The target is a DUF1643 domain-containing protein from Actinomycetes.

Target sequence: MTDTSPRIDVERTALIDGPYRYVLARRWRDDGPTAWFIMLNPSTADADTDDPTIRRCMGFALAWGMSSLAVLNLYAWRATEPKDLTWRRAIGIDVCGPHNDRFLRSLATLPDDDPIIAAWGAHAPRARADHVMAMPGMDRAQCLGTTKHGHPRHPLYIRSTTALQPYTHQPRPSR

Starting minibinder sequence: MGMKIEVELNNGRRITVTREDPNDISVEIQDPPDGPPFPPEDEIVEEEAKRFLRALLESDDDDFLPLFFPRRRRR

A model of the two together, with the target as the first chain:
Amino acid sequence: MTDTSPRIDVERTALIDGPYRYVLARRWRDDGPTAWFIMLNPSTADADTDDPTIRRCMGFALAWGMSSLAVLNLYAWRATEPKDLTWRRAIGIDVCGPHNDRFLRSLATLPDDDPIIAAWGAHAPRARADHVMAMPGMDRAQCLGTTKHGHPRHPLYIRSTTALQPYTHQPRPSR
Amino acid sequence: MGMKIEVELNNGRRITVTREDPNDISVEIQDPPDGPPFPPEDEIVEEEAKRFLRALLESDDDDFLPLFFPRRRRR
């Protein structure tokens, strides 16, 4: 019986710059493809421990035959509660982070067998989601399903057997 | 305060590579209580982290993600 538990052989990596976390990664095999998730923003409670969202993403990545996962975000600012992110945006704090768009644009350079998964949920500001989906390489993005209004679903409340599907983003700006 | 990569290896060793300015890269290593074995892969992780921070901070190219999380292929 093959032991595929991610917690036994998991290398944990994070790139941090003050209040920002630009990338988090988990590697349980040295060779093979990486699943790249794009979420809303990182949580402060999970700086160096497993959180439920990361555990869920690892479960999906394992079921898909991946060797690792990585997490990028629409906003790099670490916040425990969504209202903290919204409030900081309202008072003019740069919650995106000075390097975050470079990380997101760099997704275009990934190997073709590394899936890109949009997973930021229903609370992402539309203008930010539109901006990121317009970046190079995002036309191949996948998701775990969409909400009624077309947002890619957050992985926490999705059945563990859910398959990836193409993410069709419809930017419909008002004139 | 500088940009840093924090890595926890599967043997429990923690490696933190910090770049505070262009010429000041520091490395902090924290060993687990029972000590690490012989770690040649740890030196690879340290060098990967240094290379990534230089690429991110010293270039405006957008091709650095493979350097952050390189596949360690055996071939």
């Amino acid at each position: 019986m093959t032991d595929t538990s991610p917690r036994i052989d998991v290398e944990r990596t994070a790139l941090i710059d003050g209040p920002y976390r630009y990338v988090l990664a988990r590697r349980w095999r040295d060779d093979g493809p990486t699943a790249w998730f794009i979420m809303l923003n990182p949580s402060t409670a999970d700086a160096d421990t497993d959180d439920p969202t990361i555990r869920r993403c690892m479960g999906f990545a394992l079921a898909w035959g991946m060797s690792s996962l990585a997490v990028l975000n629409l906003y790099a600012w670490r916040a425990t509660e969504p209202k903290d992110l919204t409030w900081r945006r309202a008072i003019g704090i740069d919650v995106c982070g000075p390097h975050n768009d470079r990380f997101l644009r760099s997704l275009a350079t990934l190997p073709d067998d590394d899936p890109i998964i949009a997973a930021w949920g229903a609370h992402a500001p539309r203008a930010r989601a539109d901006h990121v989906m317009a970046m190079p390489g995002m036309d191949r993005a996948q998701c775990l399903g969409t909400t009624k209004h077309g947002h890619p679903r957050h992985p926490l409340y999705i059945r563990s057997t859910t398959a990836l599907q193409p993410y069709t983003h419809q930017p419909r700006p008002s004139r | 305060m500088g940009m840093k990569i924090e890595v926890e290896l599967n043997n429990g060793r923690r490696i933190t590579v910090t770049r505070e300015d262009p010429n000041d890269i520091s490395v902090e290593i924290q060993d687990p209580p029972d000590g690490p074995p012989f770690p040649p892969e740890d030196e690879i992780v340290e060098e990967e982290a240094k290379r990534f921070l230089r690429a991110l901070l010293e270039s405006d190219d957008d091709d650095f993600l493979p350097l952050f999380f390189p596949r360690r292929r055996r071939r």

Every structure and every effect on binding described here was predicted by computation, not measured.

## Round 1: E6A

Binder Glu6, in the first strand, shared a backbone hydrogen bond with target Ala14. Replacing it with alanine brought a large predicted loss, and the binder could no longer be placed with confidence. Alanine can make the same backbone bond, so its small size or weak preference for strands may have been responsible.

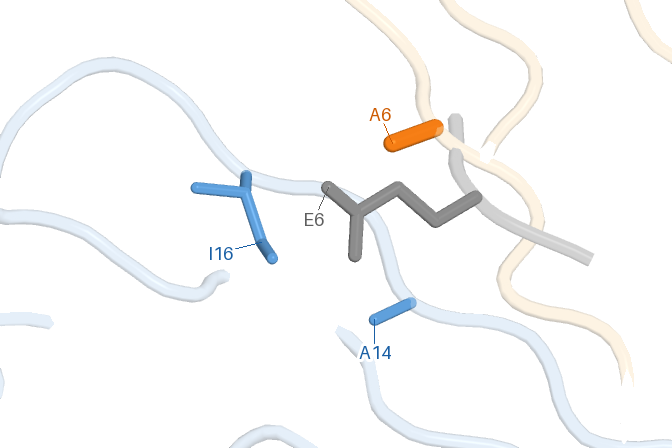
E6A beside target Ala14 and Ile16, with the old side chain gray, the new one orange and target residues blue. These views use one predicted model apiece and draw its polar contacts as dashes; only those that persist from model to model count as bonds in the text.

## Round 2: D62E

Binder Asp62 formed salt bridges with target Arg102 and Arg105, while its backbone hydrogen-bonded to Ser106. The D62E variant scored far below the starting design and had no reliable docked arrangement. Since the charge was unchanged, this loop probably depended on the shorter reach of aspartate.

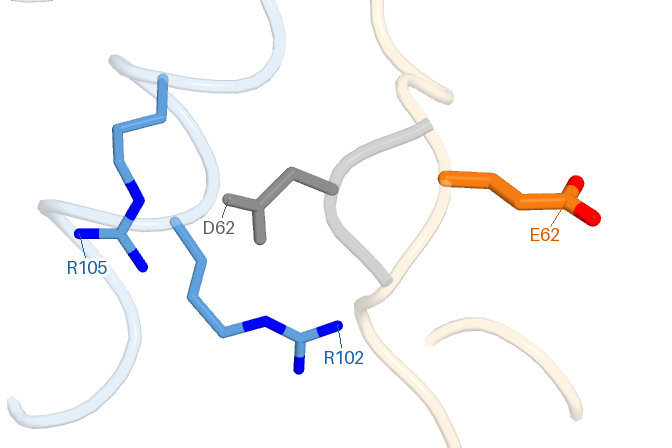
D62E, laid onto the earlier design's pose, with target Arg102 and Arg105.

## Round 3: E6V and L56F

Binder Glu6, paired with target Ala14, became valine. Binder Leu56, a helix residue that touched target Phe103 and bonded through its backbone to Arg102, became phenylalanine. Together the substitutions were predicted to stabilize the complex, giving the best design so far.

Both backbone bonds survived. Val6 also reached target Ala47, and Phe56 lay against target His99, Arg102 and Phe103. Valine suits strands and an aromatic ring covers more surface, so either could have helped.

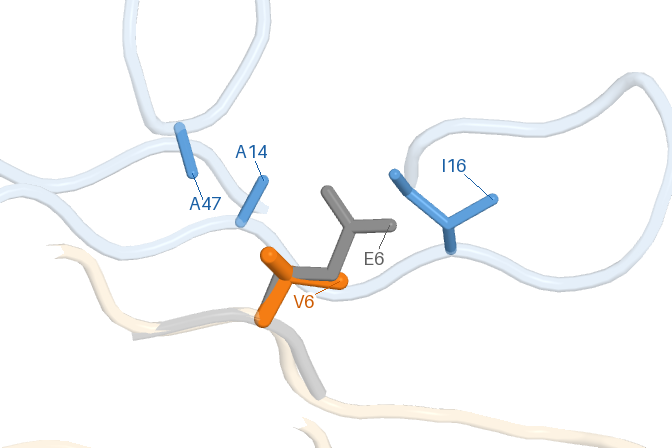
E6V with target Ala14, Ile16 and Ala47.

## Round 4: M3Q, F56R and R74A

Binder Met3 lay among target Leu15, Asp17, Tyr22 and His99, Phe56 covered the target helix around Arg102, and Arg74 formed a salt bridge with target Asp31. Changing all three caused a large predicted loss, leaving the binder's position uncertain. Lost hydrophobic contact, a positive charge near target Arg102 and the missing salt bridge were all plausible causes.

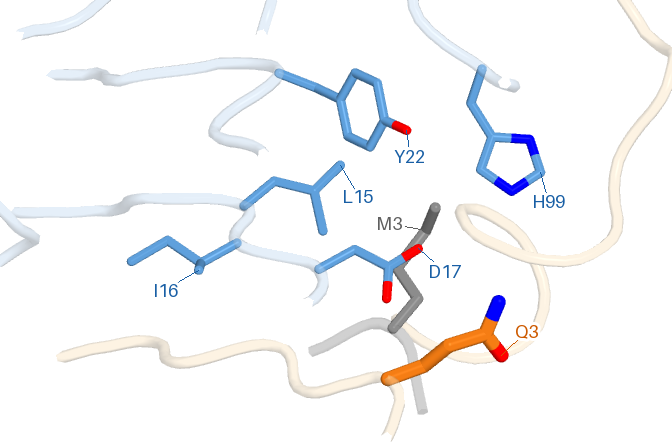
M3Q with target Leu15, Ile16, Asp17, Tyr22 and His99.

## Round 5: E8R, F52A and R75V

Binder Glu8 paired with the backbone of target Arg12, close to the like charge of Asp48. Binder Phe52 touched target Leu15 and Phe103, while Arg75 had no lasting partner. The variant scored about level with the best design so far and was set aside.

Arg8 formed a salt bridge with target Asp48, whereas Ala52 and Val75 made no persistent contact. Better charge pairing may have offset the lost ring, or neither may have mattered much.

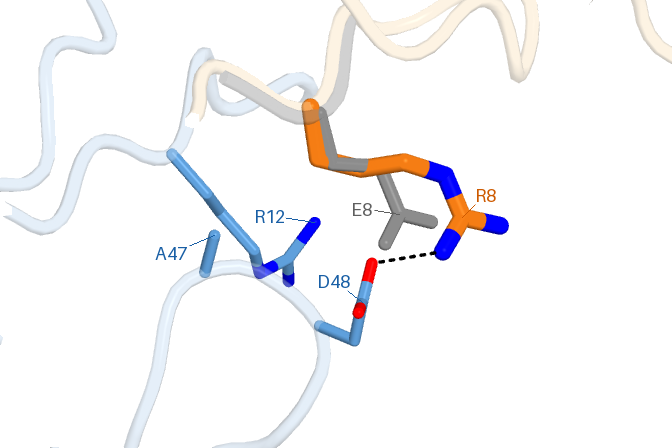
E8R with target Arg12, Ala47 and Asp48.

## Round 6: D60Q

Asp60, in a binder loop, only grazed target Arg102. Substituting glutamine left predicted binding essentially unchanged, and aspartate stayed. The new side chain was just as peripheral, suggesting that a charge here contributed little.

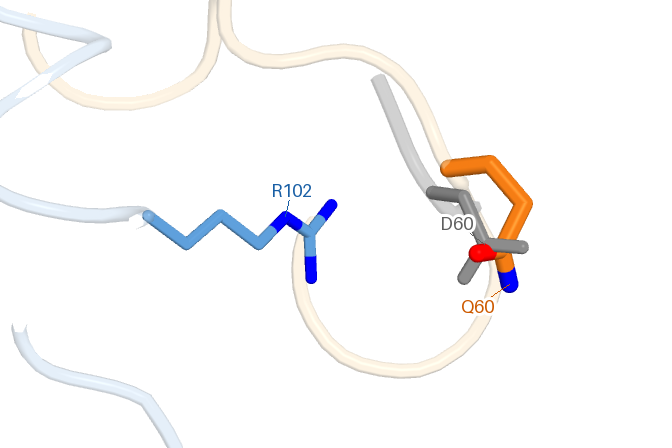
D60Q with target Arg102.

## Round 7: V7T

Val7, in the binder's first strand, rested against target Glu11. Threonine in its place gave a predicted gain and was carried forward. Thr7 kept that contact and added a hydrogen bond to target Thr13. It probably helped by supplying a hydroxyl while preserving the branched shape that suits a strand.

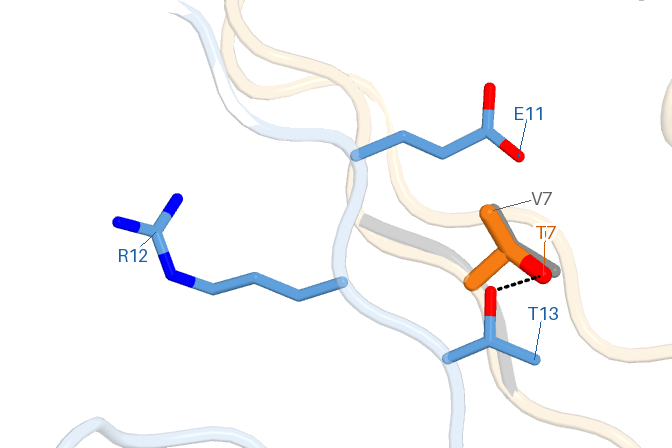
V7T with target Glu11, Arg12 and Thr13.

## Round 8: I5A

Binder Ile5 leaned on target Leu15. Trimming it to alanine was predicted to destabilize the complex greatly. Ala5 only skimmed target Ala14 and Leu15, which suggested that the paired strands needed substantial side-chain packing as well as backbone bonds.

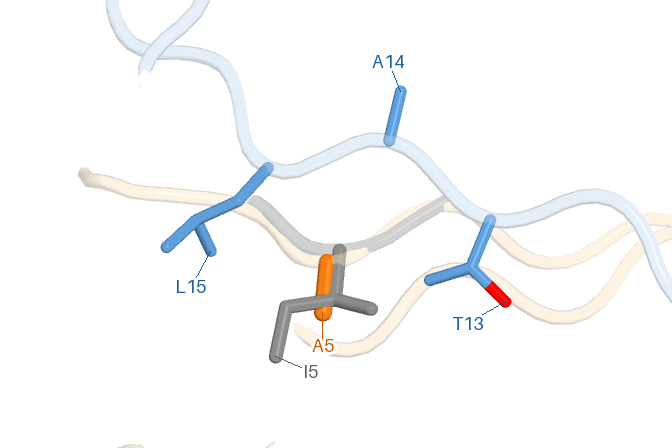
I5A with target Thr13, Ala14 and Leu15.

## Round 9: V6I, L9F and V45I

Binder Val6 paired with target Ala14, while Leu9 and, marginally, Val45 met target Glu11. Enlarging all three produced no clear predicted gain or loss, and none was kept.

Ile6 retained the backbone bond, Phe9 touched target Asp9 and Glu11, and Ile45 settled against Glu11. However, binder Met3 lost contact with target Tyr22 and His99, so packing may simply have been redistributed.

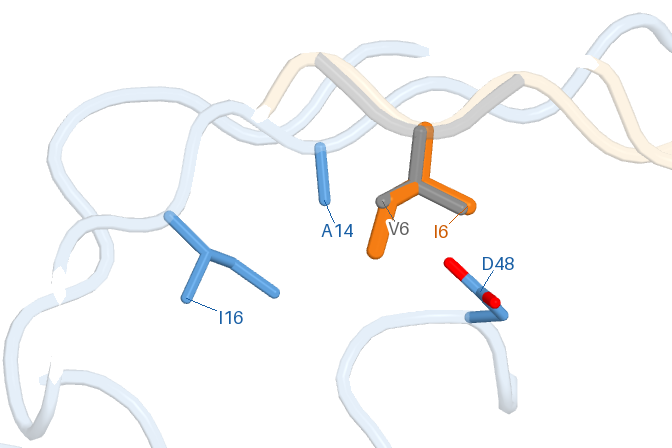
V6I with target Ala14, Ile16 and Asp48.

## Round 10: N10D

Asn10, in the loop after the binder's first strand, hydrogen-bonded to target Asp9. With aspartate there, the design scored about the same and was not adopted. Asp10 still touched target Asp9, but like charges now met where the hydrogen bond had been. That bond was apparently dispensable, although new contacts from binder Pro66 to target Thr109 and Leu110 may have compensated.

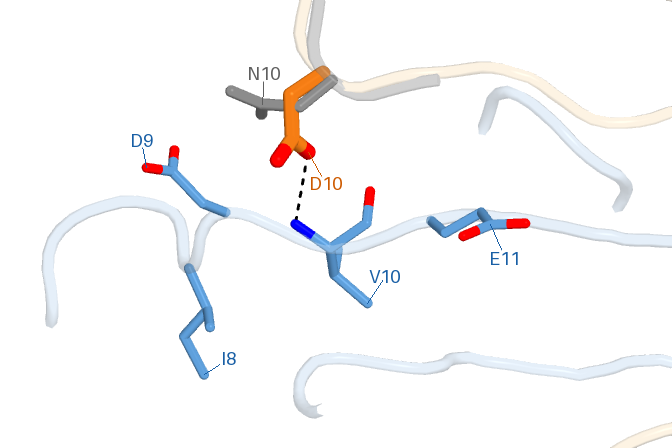
N10D with target Ile8, Asp9, Val10 and Glu11.

## Round 11: F56Y

This substitution added a hydroxyl to binder Phe56, which lay against target His99, Arg102 and Phe103. The predicted effect was neutral, so phenylalanine remained. Tyr56 preserved those contacts and hydrogen-bonded to target His99, a bond that perhaps only repaid the cost of taking the hydroxyl out of water.

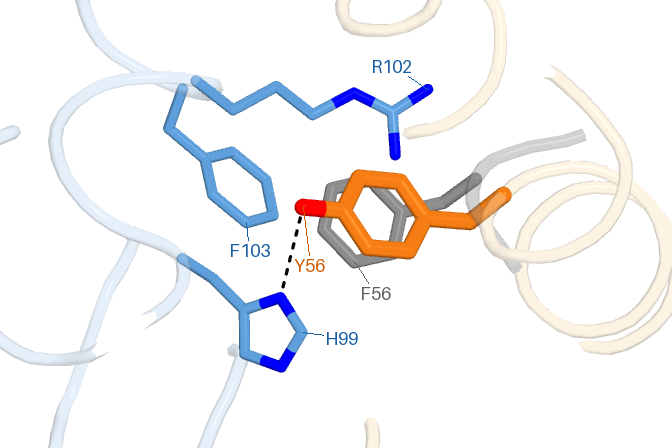
F56Y with target His99, Arg102 and Phe103.

## Round 12: I5Y, N10P and F68L

Binder Ile5 touched target Leu15, and Asn10 bonded to target Asp9. Phe68, in the binder's second helix, covered target Thr13, Leu15 and Val23. The triple variant scored above the best design so far and replaced it.

Tyr5 now spanned target Thr13 and Leu15, Leu68 met target Val23 and Trp36, and Pro10 lay against target Asp9 and Val10. Elsewhere, binder Glu48 gained a salt bridge with target Arg27. Tyrosine seemed to take over surface vacated by Phe68, and proline may have stiffened the loop, but their contributions could not be separated.

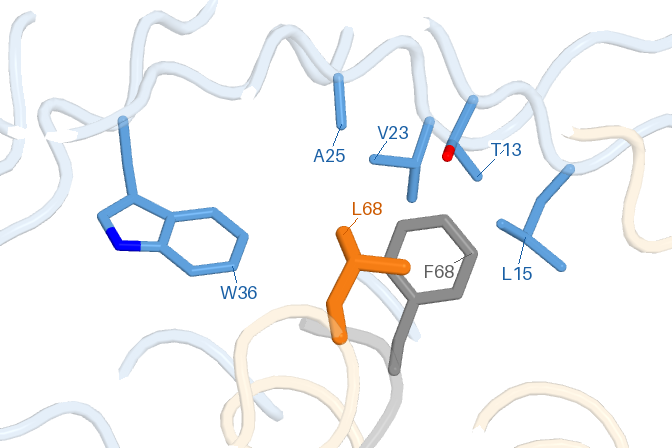
F68L with target Thr13, Leu15, Val23, Ala25 and Trp36.

## Round 13: E58D and D61N

Binder Glu58 had no consistent target contact, and Asp61 bonded to target Arg102 through its backbone. The substitutions made little predicted difference and were dropped. Asp58 remained unengaged and Asn61 kept the bond, as expected for an interaction made by the main chain.

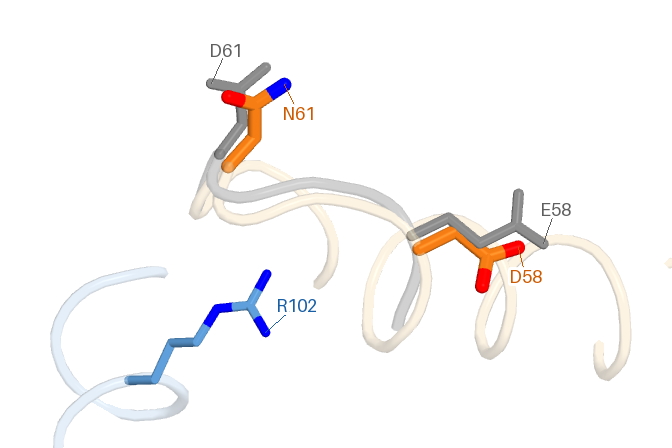
D61N and E58D with target Arg102.

## Round 14: G2H, Y5T and D60N

Binder Tyr5 covered target Thr13 and Leu15, whereas Gly2 merely brushed target Ile16 and Asp17, as Asp60 did target Arg102. Replacing the three led to a predicted loss.

His2 and Asn60 stayed peripheral, Thr5 made only faint contact, and the salt bridge from binder Glu48 to target Arg27 disappeared. Reduced bulk at position 5 would agree with I5A, though this round did not isolate it.

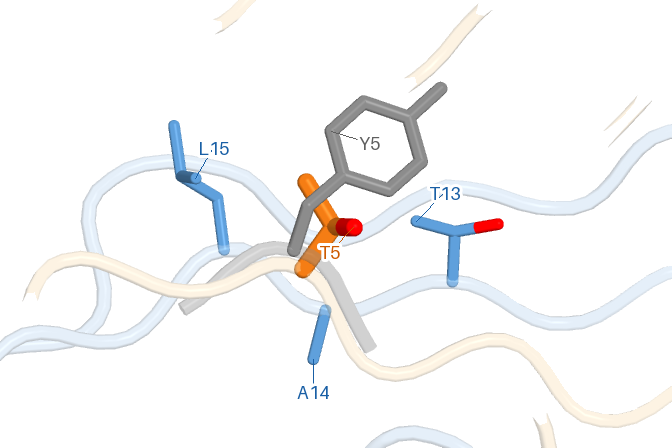
Y5T with target Thr13, Ala14 and Leu15.

## Round 15: M3L

Binder Met3 reached target Leu15, Asp17, Tyr22, His99 and Phe103. The leucine variant scored on a par with the best design so far, which was retained. Leu3 touched only target Leu15 and Tyr22, suggesting that this smaller hydrophobic contact was enough.

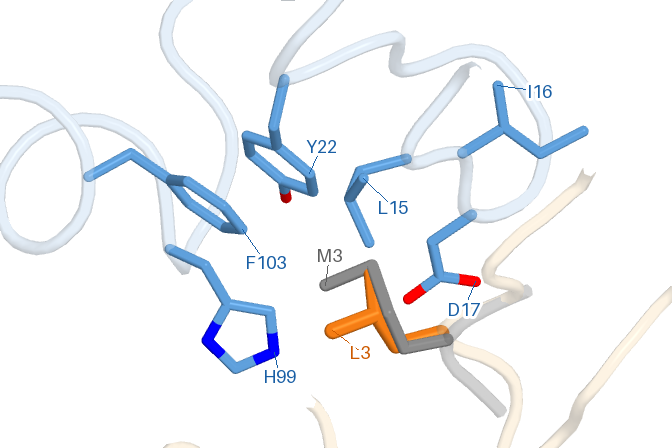
M3L with target Leu15, Asp17, Tyr22, His99 and Phe103.

## Round 16: E8K

Binder Glu8 still paired with target Arg12 and sat near Asp48. Reversing its charge was predicted neither to stabilize nor to destabilize the complex appreciably, and glutamate stayed. Lys8 kept the backbone bond and touched target Asp48 without forming a salt bridge. Charge at this position appeared to matter little.

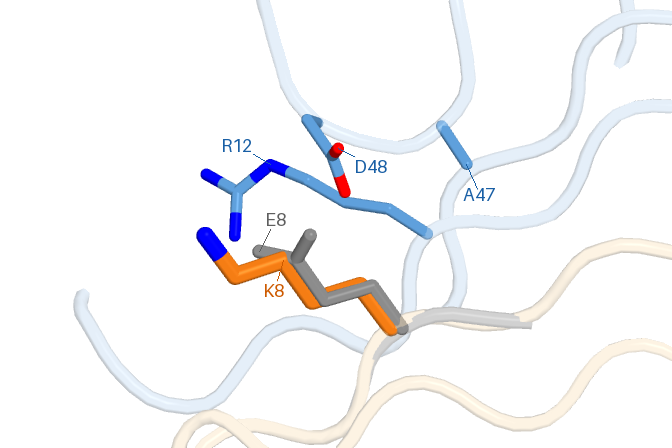
E8K with target Arg12, Ala47 and Asp48.

## Round 17: M3L and E8K

This round combined the substitutions at binder Met3, beside target Leu15 and Tyr22, and binder Glu8, beside target Arg12 and Asp48. Predicted binding hardly moved, and the pair was not kept. Leu3 again met target Leu15 and Tyr22, and Lys8 held its backbone bond, with no sign that the two reinforced each other.

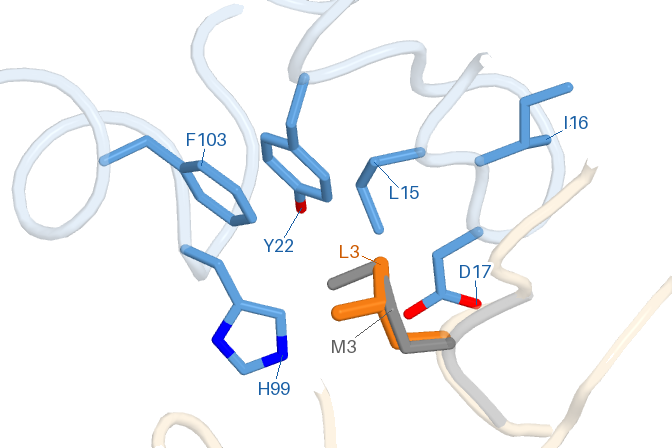
M3L in the double variant, with target Leu15, Asp17, Tyr22, His99 and Phe103.

## The resulting design and the target's preferences

The best design overall came from round 12. It carried I5Y, E6V, V7T, N10P, L56F and F68L, scored far above the start, and had a confidently predicted interface.

Final sequence: MGMKYVTELPNGRRITVTREDPNDISVEIQDPPDGPPFPPEDEIVEEEAKRFLRAFLESDDDDFLPLLFPRRRRR

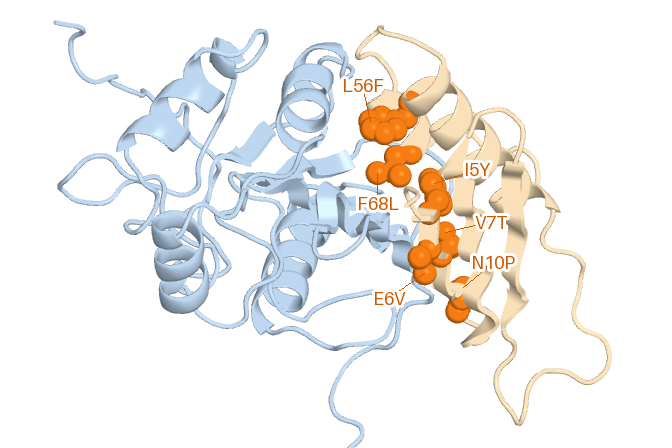
The whole final complex, with the target pale blue, the binder pale orange and side chains that differ from the start as orange spheres.

The predictions favored a binder strand whose residues 4, 6 and 8 paired with the backbone of target Ile16, Ala14 and Arg12. Along it, they preferred a bulky isoleucine or tyrosine at position 5 against target Leu15, and threonine at 7 to bond with target Thr13. Valine and isoleucine both suited position 6, as methionine and leucine did nearby position 3.

At the target helix, the favored design placed an aromatic ring at binder position 56 against target His99 and Phe103, and aspartate at 62 against target Arg102 and Arg105. Binder Phe64, Leu65, Leu68 and Phe69 covered the hydrophobic surface around target Val23, Trp36 and Phe103, although of these only position 68 was varied.

The predictions argued against alanine at binder position 5 or 6, glutamate at 62, and the combination of polar residues at 3 and 56 with the loss of Arg74. Changing the charge at 8, 10 or 60 offered no clear predicted gain.